# Computed substitutions in a minibinder against an ADF-H domain-containing protein

The binder covers one exposed helix of the target, roughly V90 to D101, together with K32 on a neighbouring strand. This surface is mixed. V90, M94 and A97 offer nonpolar contact, S98 is small and polar, K32, R91 and K93 carry positive charge, and D101 adds a negative one. The target is an ADF-H domain-containing protein from Mesangiospermae, a family known for binding actin. Nothing here was measured at the bench: structures and binding outcomes alike are computational predictions.

Target sequence: MAVNDECKLKFLELKAKRTYRYITFRIEEKQKQVIVDKLGAPTMSYEDFIATLPDNECRYAIYDFDFVTAEGCQKSKIFFIAWSPDTSKVRSKMLYASSKDRFKRELDGIQVELQATDPTEMSLEVFRERVY

The starting binder is an 81-residue helical minibinder, and it served as the first working design.

Starting design: GSELAEEFIEFVENYLEDLIKEDPKKAFKLGLERAKKAIKSEPTKEDLIYLYYFAIYAYKELGDYESAKEVKKLLEKVENQ

Folding the sequences together gives this model.
């Protein structure tokens, strides 16, 4: 499994400049490589992000989650989401599951990882539980 | 030792979906039998992880949640090495 250079470059841009609320990635099956799928501006909402995830296809995603700590400090954490809906093909589920750790090695600085088969497994409540 | 693992991956990628359309229970039982043989053939770590993910998925599809849980423990050991 190869990783297209754009994946790392966009992730580094997000880390350094907070230029994206989210980045989605997909595996291009013809060449067996992970490529950038969609980029979300910092003004995009969580709902905008969820809307990018197809209900019958797998994706990887990075989400830059802003929150306020119990002490009132503004912070963010970088979430990695492995999206694997139940209605996706078994071939896709296996490809994304087995490639995940290899892909994550290219993205230094992931702080929280979520695995989701539907939006309830990656709800804002779930995000808050992982940071508080 | 991983020729069986490569053949299994090819089976999943090229043939399994058609078998699921015909008879999903039979397809997952066949897949499990092949996966078990491939696991014993000393596959690479990467292929072993693929095989464990498939076995977990197939056991759940067949309603065998206890076997899926046991394979998940094996997968966690490999991923933590």
């Amino acid at each position: 499994m190869a990783v297209n250079d754009e994946c790392k470059l966009k992730f580094l841009e997000l880390k350094a400049k907070r230029t994206y609320r989210y980045i989605t990635f997909r595996i291009e099956e013809k060449q067996k490589q992970v490529i950038v799928d969609k980029l979300g501006a910092p003004t995009m909402s969580y709902e905008d992000f969820i809307a990018t995830l197809p209900d019958n296809e797998c994706r990887y995603a990075i989400y830059d989650f802003d929150f306020v700590t119990a002490e009132g400090c503004q912070k963010s954490k970088i979430f990695f989401i492995a999206w694997s809906p139940d209605t996706s093909k078994v071939r896709s589920k296996m490809l994304y599951a087995s490639s995940k750790d290899r892909f994550k090695r290219e993205l230094d600085g992931i702080q929280v990882e979520l695995q989701a088969t539907d939006p309830t497994e990656m709800s804002l409540e779930v995000f808050r539980e992982r940071v508080y | 030792g991983s020729e069986l693992a490569e053949e299994f991956i090819e089976f999943v990628e090229n043939y399994l979906e058609d078998l699921i359309k015909e008879d999903p229970k039979k397809a997952f039982k066949l897949g499990l039998e092949r996966a078990k043989k491939a696991i014993k053939s000393e596959p690479t770590k990467e292929d072993l992880i693929y095989l464990y993910y498939f076995a977990i998925y197939a056991y759940k599809e067949l309603g065998d949640y206890e076997s899926a849980k046991e394979v998940k423990k094996l997968l966690e050991k490999v991923e933590n090495q």

In its modelled complex, helix 1 of the binder placed E13 in a salt bridge with target K32 and against R91, while L16 and I20 lay on V90. E17 touched K89 and hydrogen-bonded to the backbone of V90 and R91. Helix 2 contributed F28, also on V90. Helix 3 supplied four aromatic residues: Y50 on M94 and S98, Y53 on A97, F54 on M94, and Y57 on V90, K93 and M94. On helix 4, E79 sat near D101, a residue of like charge.

## 1. E13->V/Y50->K

The first round combined E13->V on helix 1 with Y50->K on helix 3. The pair underperformed the working design in silico, which therefore stayed unchanged. E13 had paired with K32 and Y50 had covered M94 and S98; the model gave no dependable placement for either replacement. Lysine lacks the aromatic ring that lay on M94, which may have contributed, but the round cannot divide the loss between the two positions.

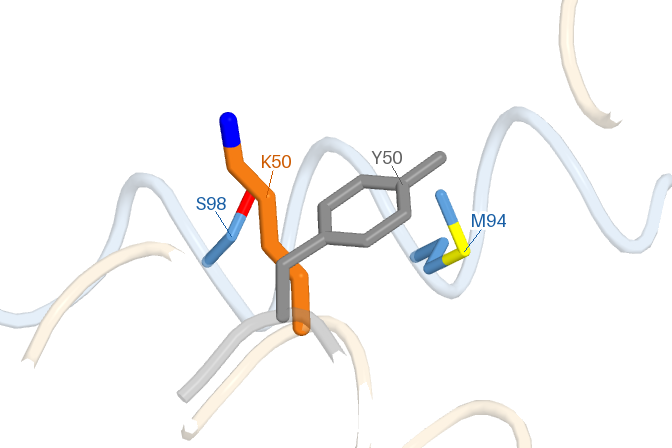
Close-up of Y50->K, with the old side chain in gray, the new one in orange and target residues M94 and S98 in blue. These views use one predicted model apiece and draw its polar contacts as dashes; the discussion ignores those that don't recur across predictions.

## 2. E13->S/Y57->M

This round joined E13->S to Y57->M on helix 3. Predicted binding was weaker than for the working design, and neither substitution was kept. Y57 had spanned V90, K93 and M94, while E13 had held K32 and R91. The variant's pose was too uncertain to show what replaced those contacts. Methionine is nonpolar but has no aromatic ring, a plausible factor that remains entangled with the change at E13.

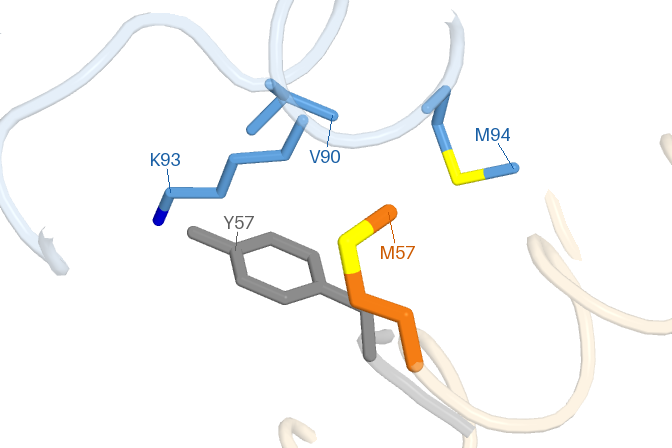
Close-up of Y57->M with target residues V90, K93 and M94.

## 3. E13->V/Y59->F

Here E13->V was paired with Y59->F on helix 3, which removes only a hydroxyl group. The modelled interface deteriorated, and the working design was retained. Y59 had no steady contact with the target to begin with, whereas E13 had both its salt bridge to K32 and its contact with R91. That makes position 13 the likelier source of the loss, although this round alone could not prove it.

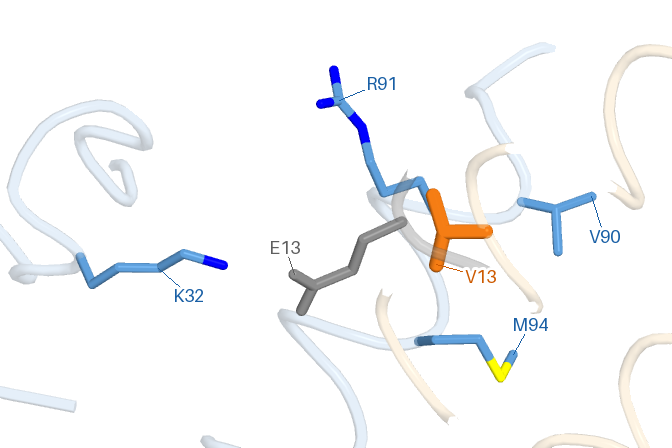
Close-up of E13->V, laid onto the earlier design's pose, with target residues K32, V90, R91 and M94.

## 4. E17->Q/Y57->L

Round 4 changed E17->Q on helix 1 and Y57->L on helix 3. It was predicted to weaken binding, so the working design carried on as before. E17 had reached K89 and the backbone of V90 and R91; Y57 had covered V90, K93 and M94. Glutamine is close to glutamate in size but neutral, and leucine is nonpolar without a ring. Either difference could matter, and without a reliable pose the two could not be separated.

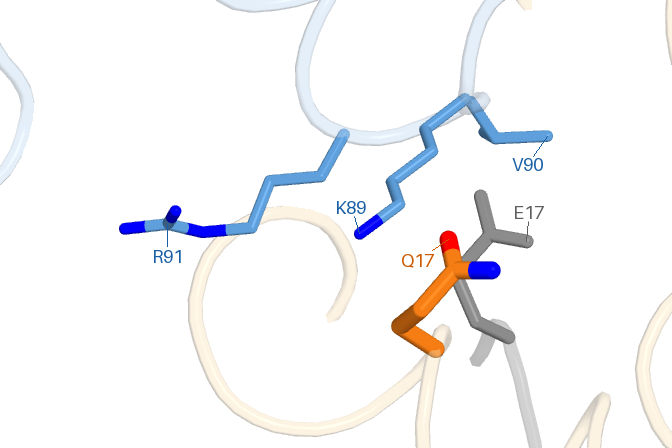
Close-up of E17->Q with target residues K89, V90 and R91.

## 5. E13->N/Y50->F

The substitutions were E13->N on helix 1 and Y50->F on helix 3. Together they performed about level with the working design in silico, and were not carried forward. N13 still lay against R91, and its own backbone hydrogen-bonded to that residue, though the salt bridge to K32 was gone. F50 kept the contacts of Y50 with M94 and S98. Elsewhere on the binder, V12 gained contact with R91, I49 with S98, and E46 hydrogen-bonded to the backbone of M1. These additions may have offset the lost charge pair.

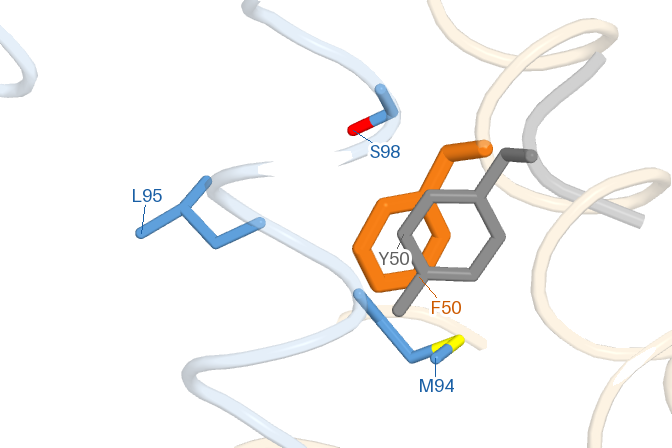
Close-up of Y50->F with target residues M94, L95 and S98.

## 6. K25->E

A single substitution, K25->E on helix 2, reversed the charge at that position. Predicted binding was essentially unchanged, and the working design stood. Neither side chain had a steady contact with the target, which fits the flat result. The modelled differences lay elsewhere: E17 gained contact with V90 but lost its hydrogen bond to the backbone of R91, and F28 no longer touched V90.

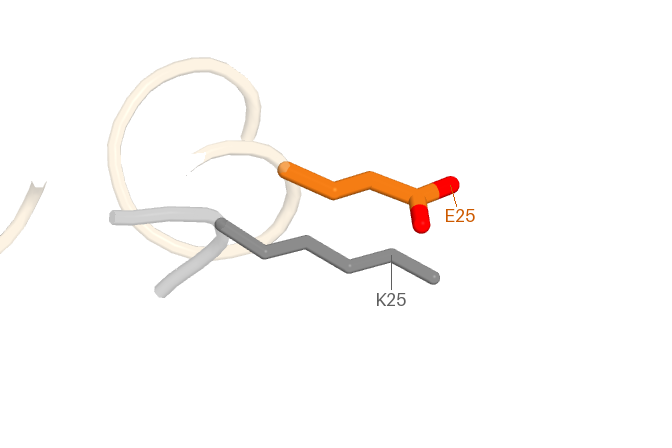
Close-up of K25->E, with no target residue close enough to be drawn.

## 7. E17->S/F28->Y

This round shortened E17->S on helix 1 and added a hydroxyl through F28->Y on helix 2. The double variant underperformed in silico and was set aside. E17 had contacted K89 and the backbone of V90 and R91, and F28 had rested on V90. Serine is shorter than glutamate and uncharged, so it probably could not replace that reach. Any cost of the tyrosine is unknown, since both changes came together and the pose was unreliable.

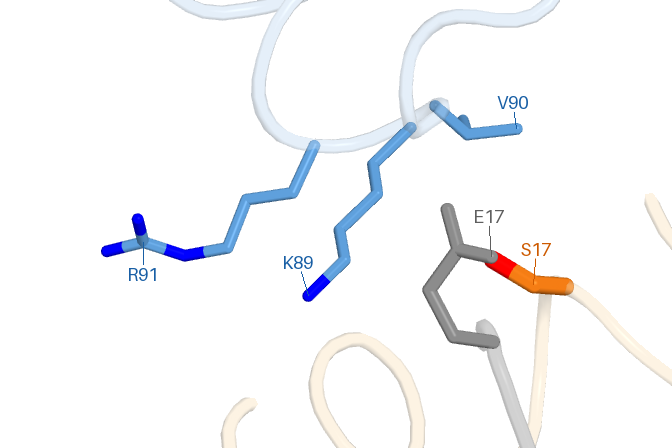
Close-up of E17->S with target residues K89, V90 and R91.

## 8. E13->V

E13->V was now tested alone. The modelled interface deteriorated relative to the working design, which was kept. This isolates a predicted cost for valine at position 13, where glutamate had bridged to K32 and lain on R91. Missing charge cannot be the whole account, because asparagine, also uncharged, had held level in round 5 alongside Y50->F. Valine is nonpolar as well as uncharged, which may suit this positively charged patch less.

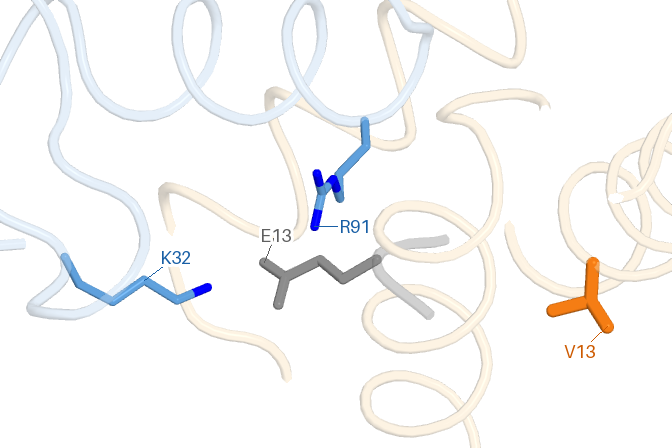
Close-up of E13->V, laid onto the earlier design's pose, with target residues K32 and R91.

## 9. E13->W/I20->Y

Two larger aromatic side chains entered helix 1, E13->W and I20->Y. Predicted binding was weaker, and the working design did not change. E13 had served K32 and R91, while I20 had made nonpolar contact with V90. Tryptophan brings bulk but no negative charge for those basic residues, a possible reason for the decline. The model did not settle on a trustworthy arrangement, and the share due to I20->Y is unresolved.

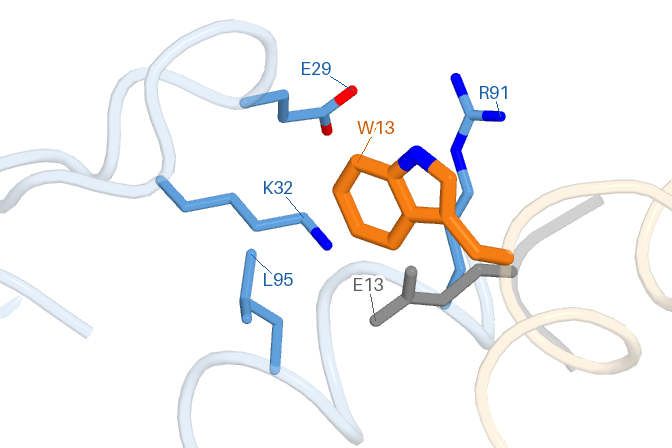
Close-up of E13->W with target residues E29, K32, R91 and L95.

## 10. E17->I/Y53->Q

This round put a nonpolar residue on helix 1 with E17->I and a polar one on helix 3 with Y53->Q. The pair was predicted to weaken binding and was not adopted. E17 had contacted K89 and the backbone of V90 and R91; Y53 had lain on A97. Isoleucine cannot form side-chain hydrogen bonds, so the loss of E17's polar role is one candidate cause. The part played by glutamine could not be isolated.

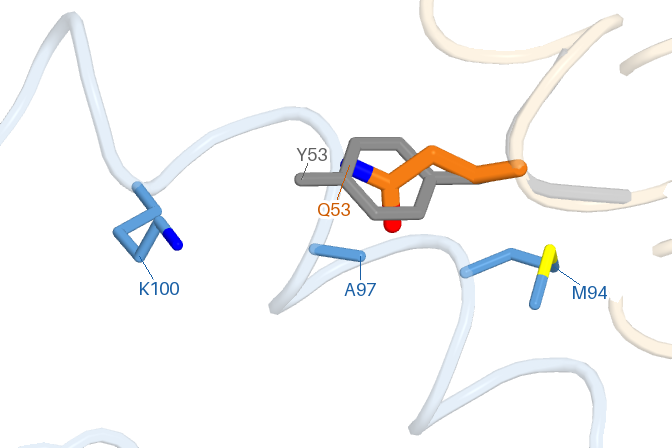
Close-up of Y53->Q, laid onto the earlier design's pose, with target residues M94, A97 and K100.

## 11. Y50->F

Y50->F was tried on its own. It matched the working design in silico, to within a negligible difference, and the tyrosine was retained. Phenylalanine kept contact with M94 and S98, suggesting that the ring mattered more here than the hydroxyl. V12 gained contact with R91 and I49 with S98, while E17 lost its hydrogen bond to the backbone of R91 and F28 its contact with V90.

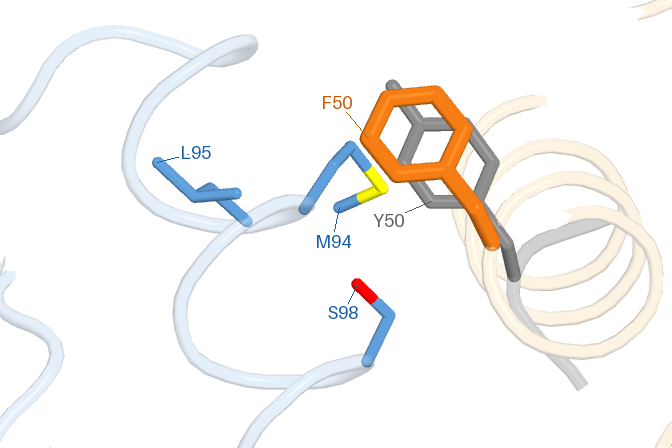
Close-up of Y50->F with target residues M94, L95 and S98.

## 12. L16->R

The substitution L16->R placed a long, positively charged side chain on helix 1. It underperformed the working design in silico, so leucine stayed. L16 had made nonpolar contact with V90. Arginine probably fitted that role poorly, since it brings charge to a nonpolar contact on a surface already rich in basic residues. No dependable new pose was available to test the idea.

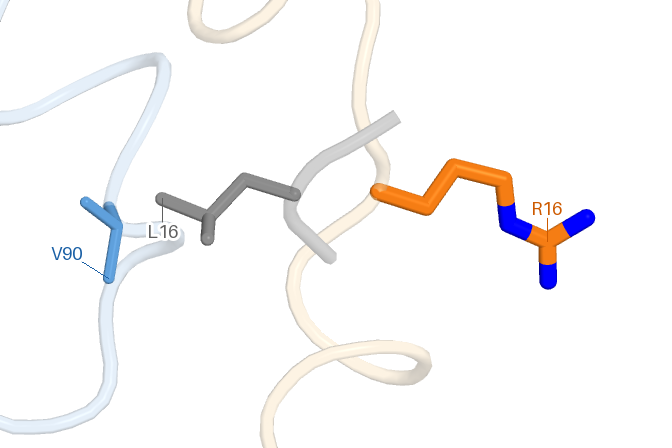
Close-up of L16->R, laid onto the earlier design's pose, with target residue V90.

## 13. Y50->H

Histidine replaced tyrosine on helix 3 in Y50->H. Predicted binding was weaker, and the working design was unchanged. Y50 had covered M94 and S98, contacts that phenylalanine had preserved. Histidine also has an aromatic ring, but a smaller and more polar one, which may serve less well against M94. Its actual contacts could not be read with confidence.

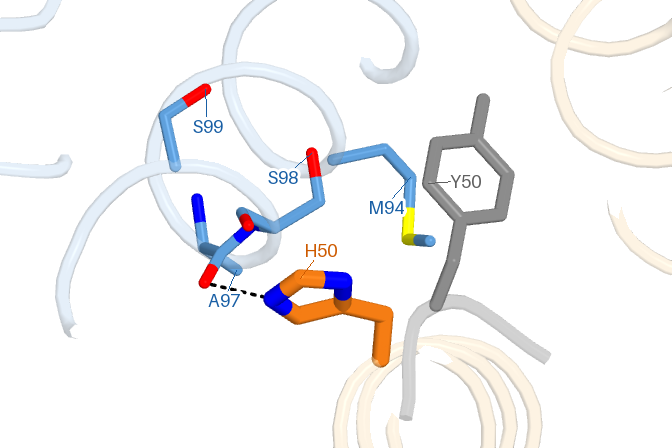
Close-up of Y50->H with target residues M94, A97, S98 and S99.

## 14. K60->L

K60->L exchanged a charged residue on helix 3 for a nonpolar one. The modelled interface improved by a large margin, and the variant became the working design. K60 had no steady target contact, and L60 made only marginal contact with A97, so its direct touch hardly explains the size of the gain. The whole pose shifted, however. E13 gained a salt bridge with R91, E46 gained one with K32, and E17 moved onto V90, giving up K89 and the backbone of R91. L16 left V90. The new charge pairs may account for part of the improvement.

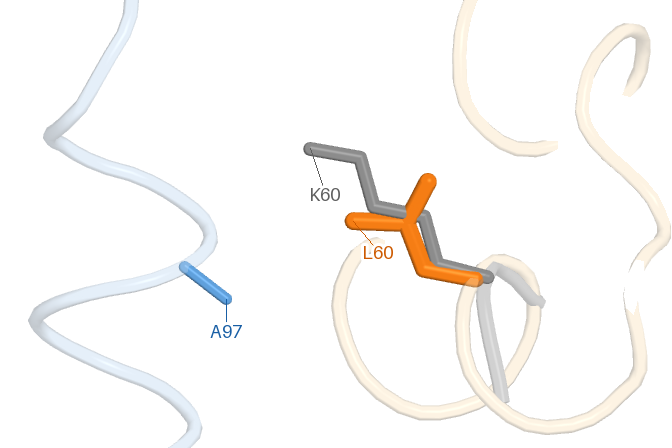
Close-up of K60->L, with the old binder laid onto the new pose and target residue A97.

## 15. D23->N/Y53->R

Built on L60, this round combined D23->N in a loop with Y53->R on helix 3. The pair outperformed the working design in silico and replaced it. In the shifted pose Y53 had lain on M94, L95 and S98. R53 kept L95 and S98 and added hydrogen bonds to S98 and S99, a likely source of the gain. Position 23 had no steady target contact before or after, but its contribution was not tested separately.

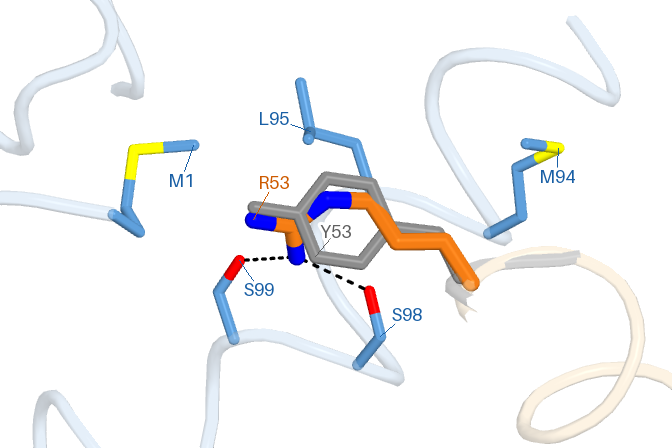
Close-up of Y53->R with target residues M1, M94, L95, S98 and S99.

## 16. R53->K

R53->K kept the positive charge on helix 3 but changed the group carrying it. Predicted binding was far weaker, and arginine remained in the working design. K53 still lay against L95 and S98, yet the hydrogen bonds to S98 and S99 were absent. Charge alone therefore seems insufficient at this position; the lost hydrogen bonds are the likeliest reason.

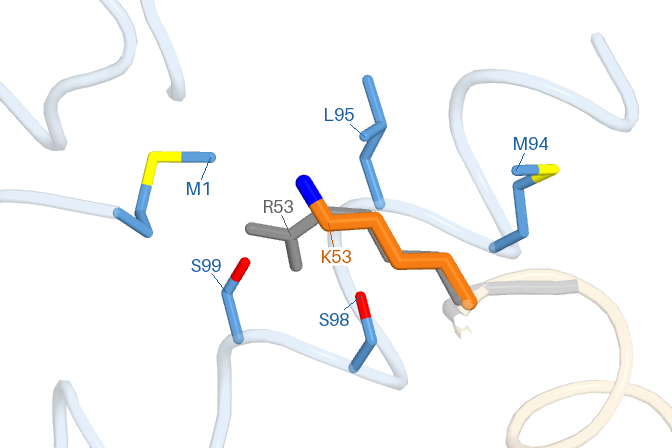
Close-up of R53->K with target residues M1, M94, L95, S98 and S99.

## The best design

The best design overall was the product of round 15, carrying K60->L, D23->N and Y53->R. It is predicted to bind far more strongly than the starting design, with a confident modelled interface.

Best design: GSELAEEFIEFVENYLEDLIKENPKKAFKLGLERAKKAIKSEPTKEDLIYLYRFAIYAYLELGDYESAKEVKKLLEKVENQ

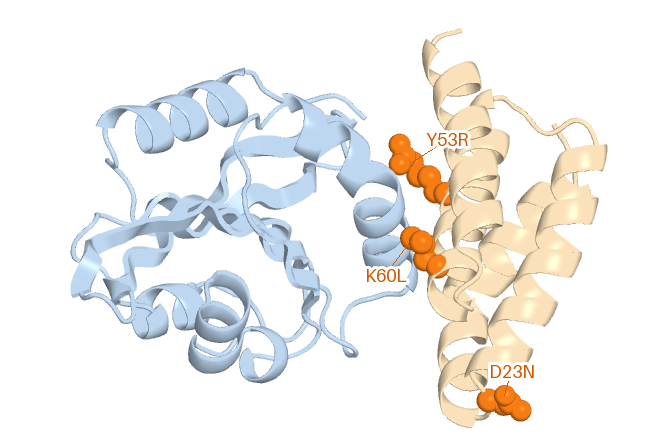
The whole final complex, with the target in pale blue, the binder in pale orange and the side chains that differ from the start as orange spheres.

## What this target wants from a binder

The predictions favor acidic side chains facing the target's basic residues. In the best model, E13 pairs with R91, E46 with K32 and E76 with R105. Valine at position 13 was unfavorable by itself; serine and tryptophan appeared only in weaker pairs, while asparagine was tolerated beside Y50->F. E17 is also best left as glutamate, though its three replacements were all tested with partners. K72, opposite D101, shows the reverse charge pairing.

Around M94, the predictions favor aromatic residues at positions 50, 54 and 57. At 50, phenylalanine served as well as tyrosine and histidine did not. Methionine and leucine at 57 fell short only in combinations, and 54 was never varied. Position 53, beside S98 and S99, favors arginine, and lysine is a poor substitute.

Leucine at position 60 brought a large predicted gain that its slight contact does not explain, so residues at the interface's edge deserve testing too. What to avoid is a positive charge at position 16, tested before the pose shifted, and the loss of acidic groups facing K32 and R91 without compensating contacts.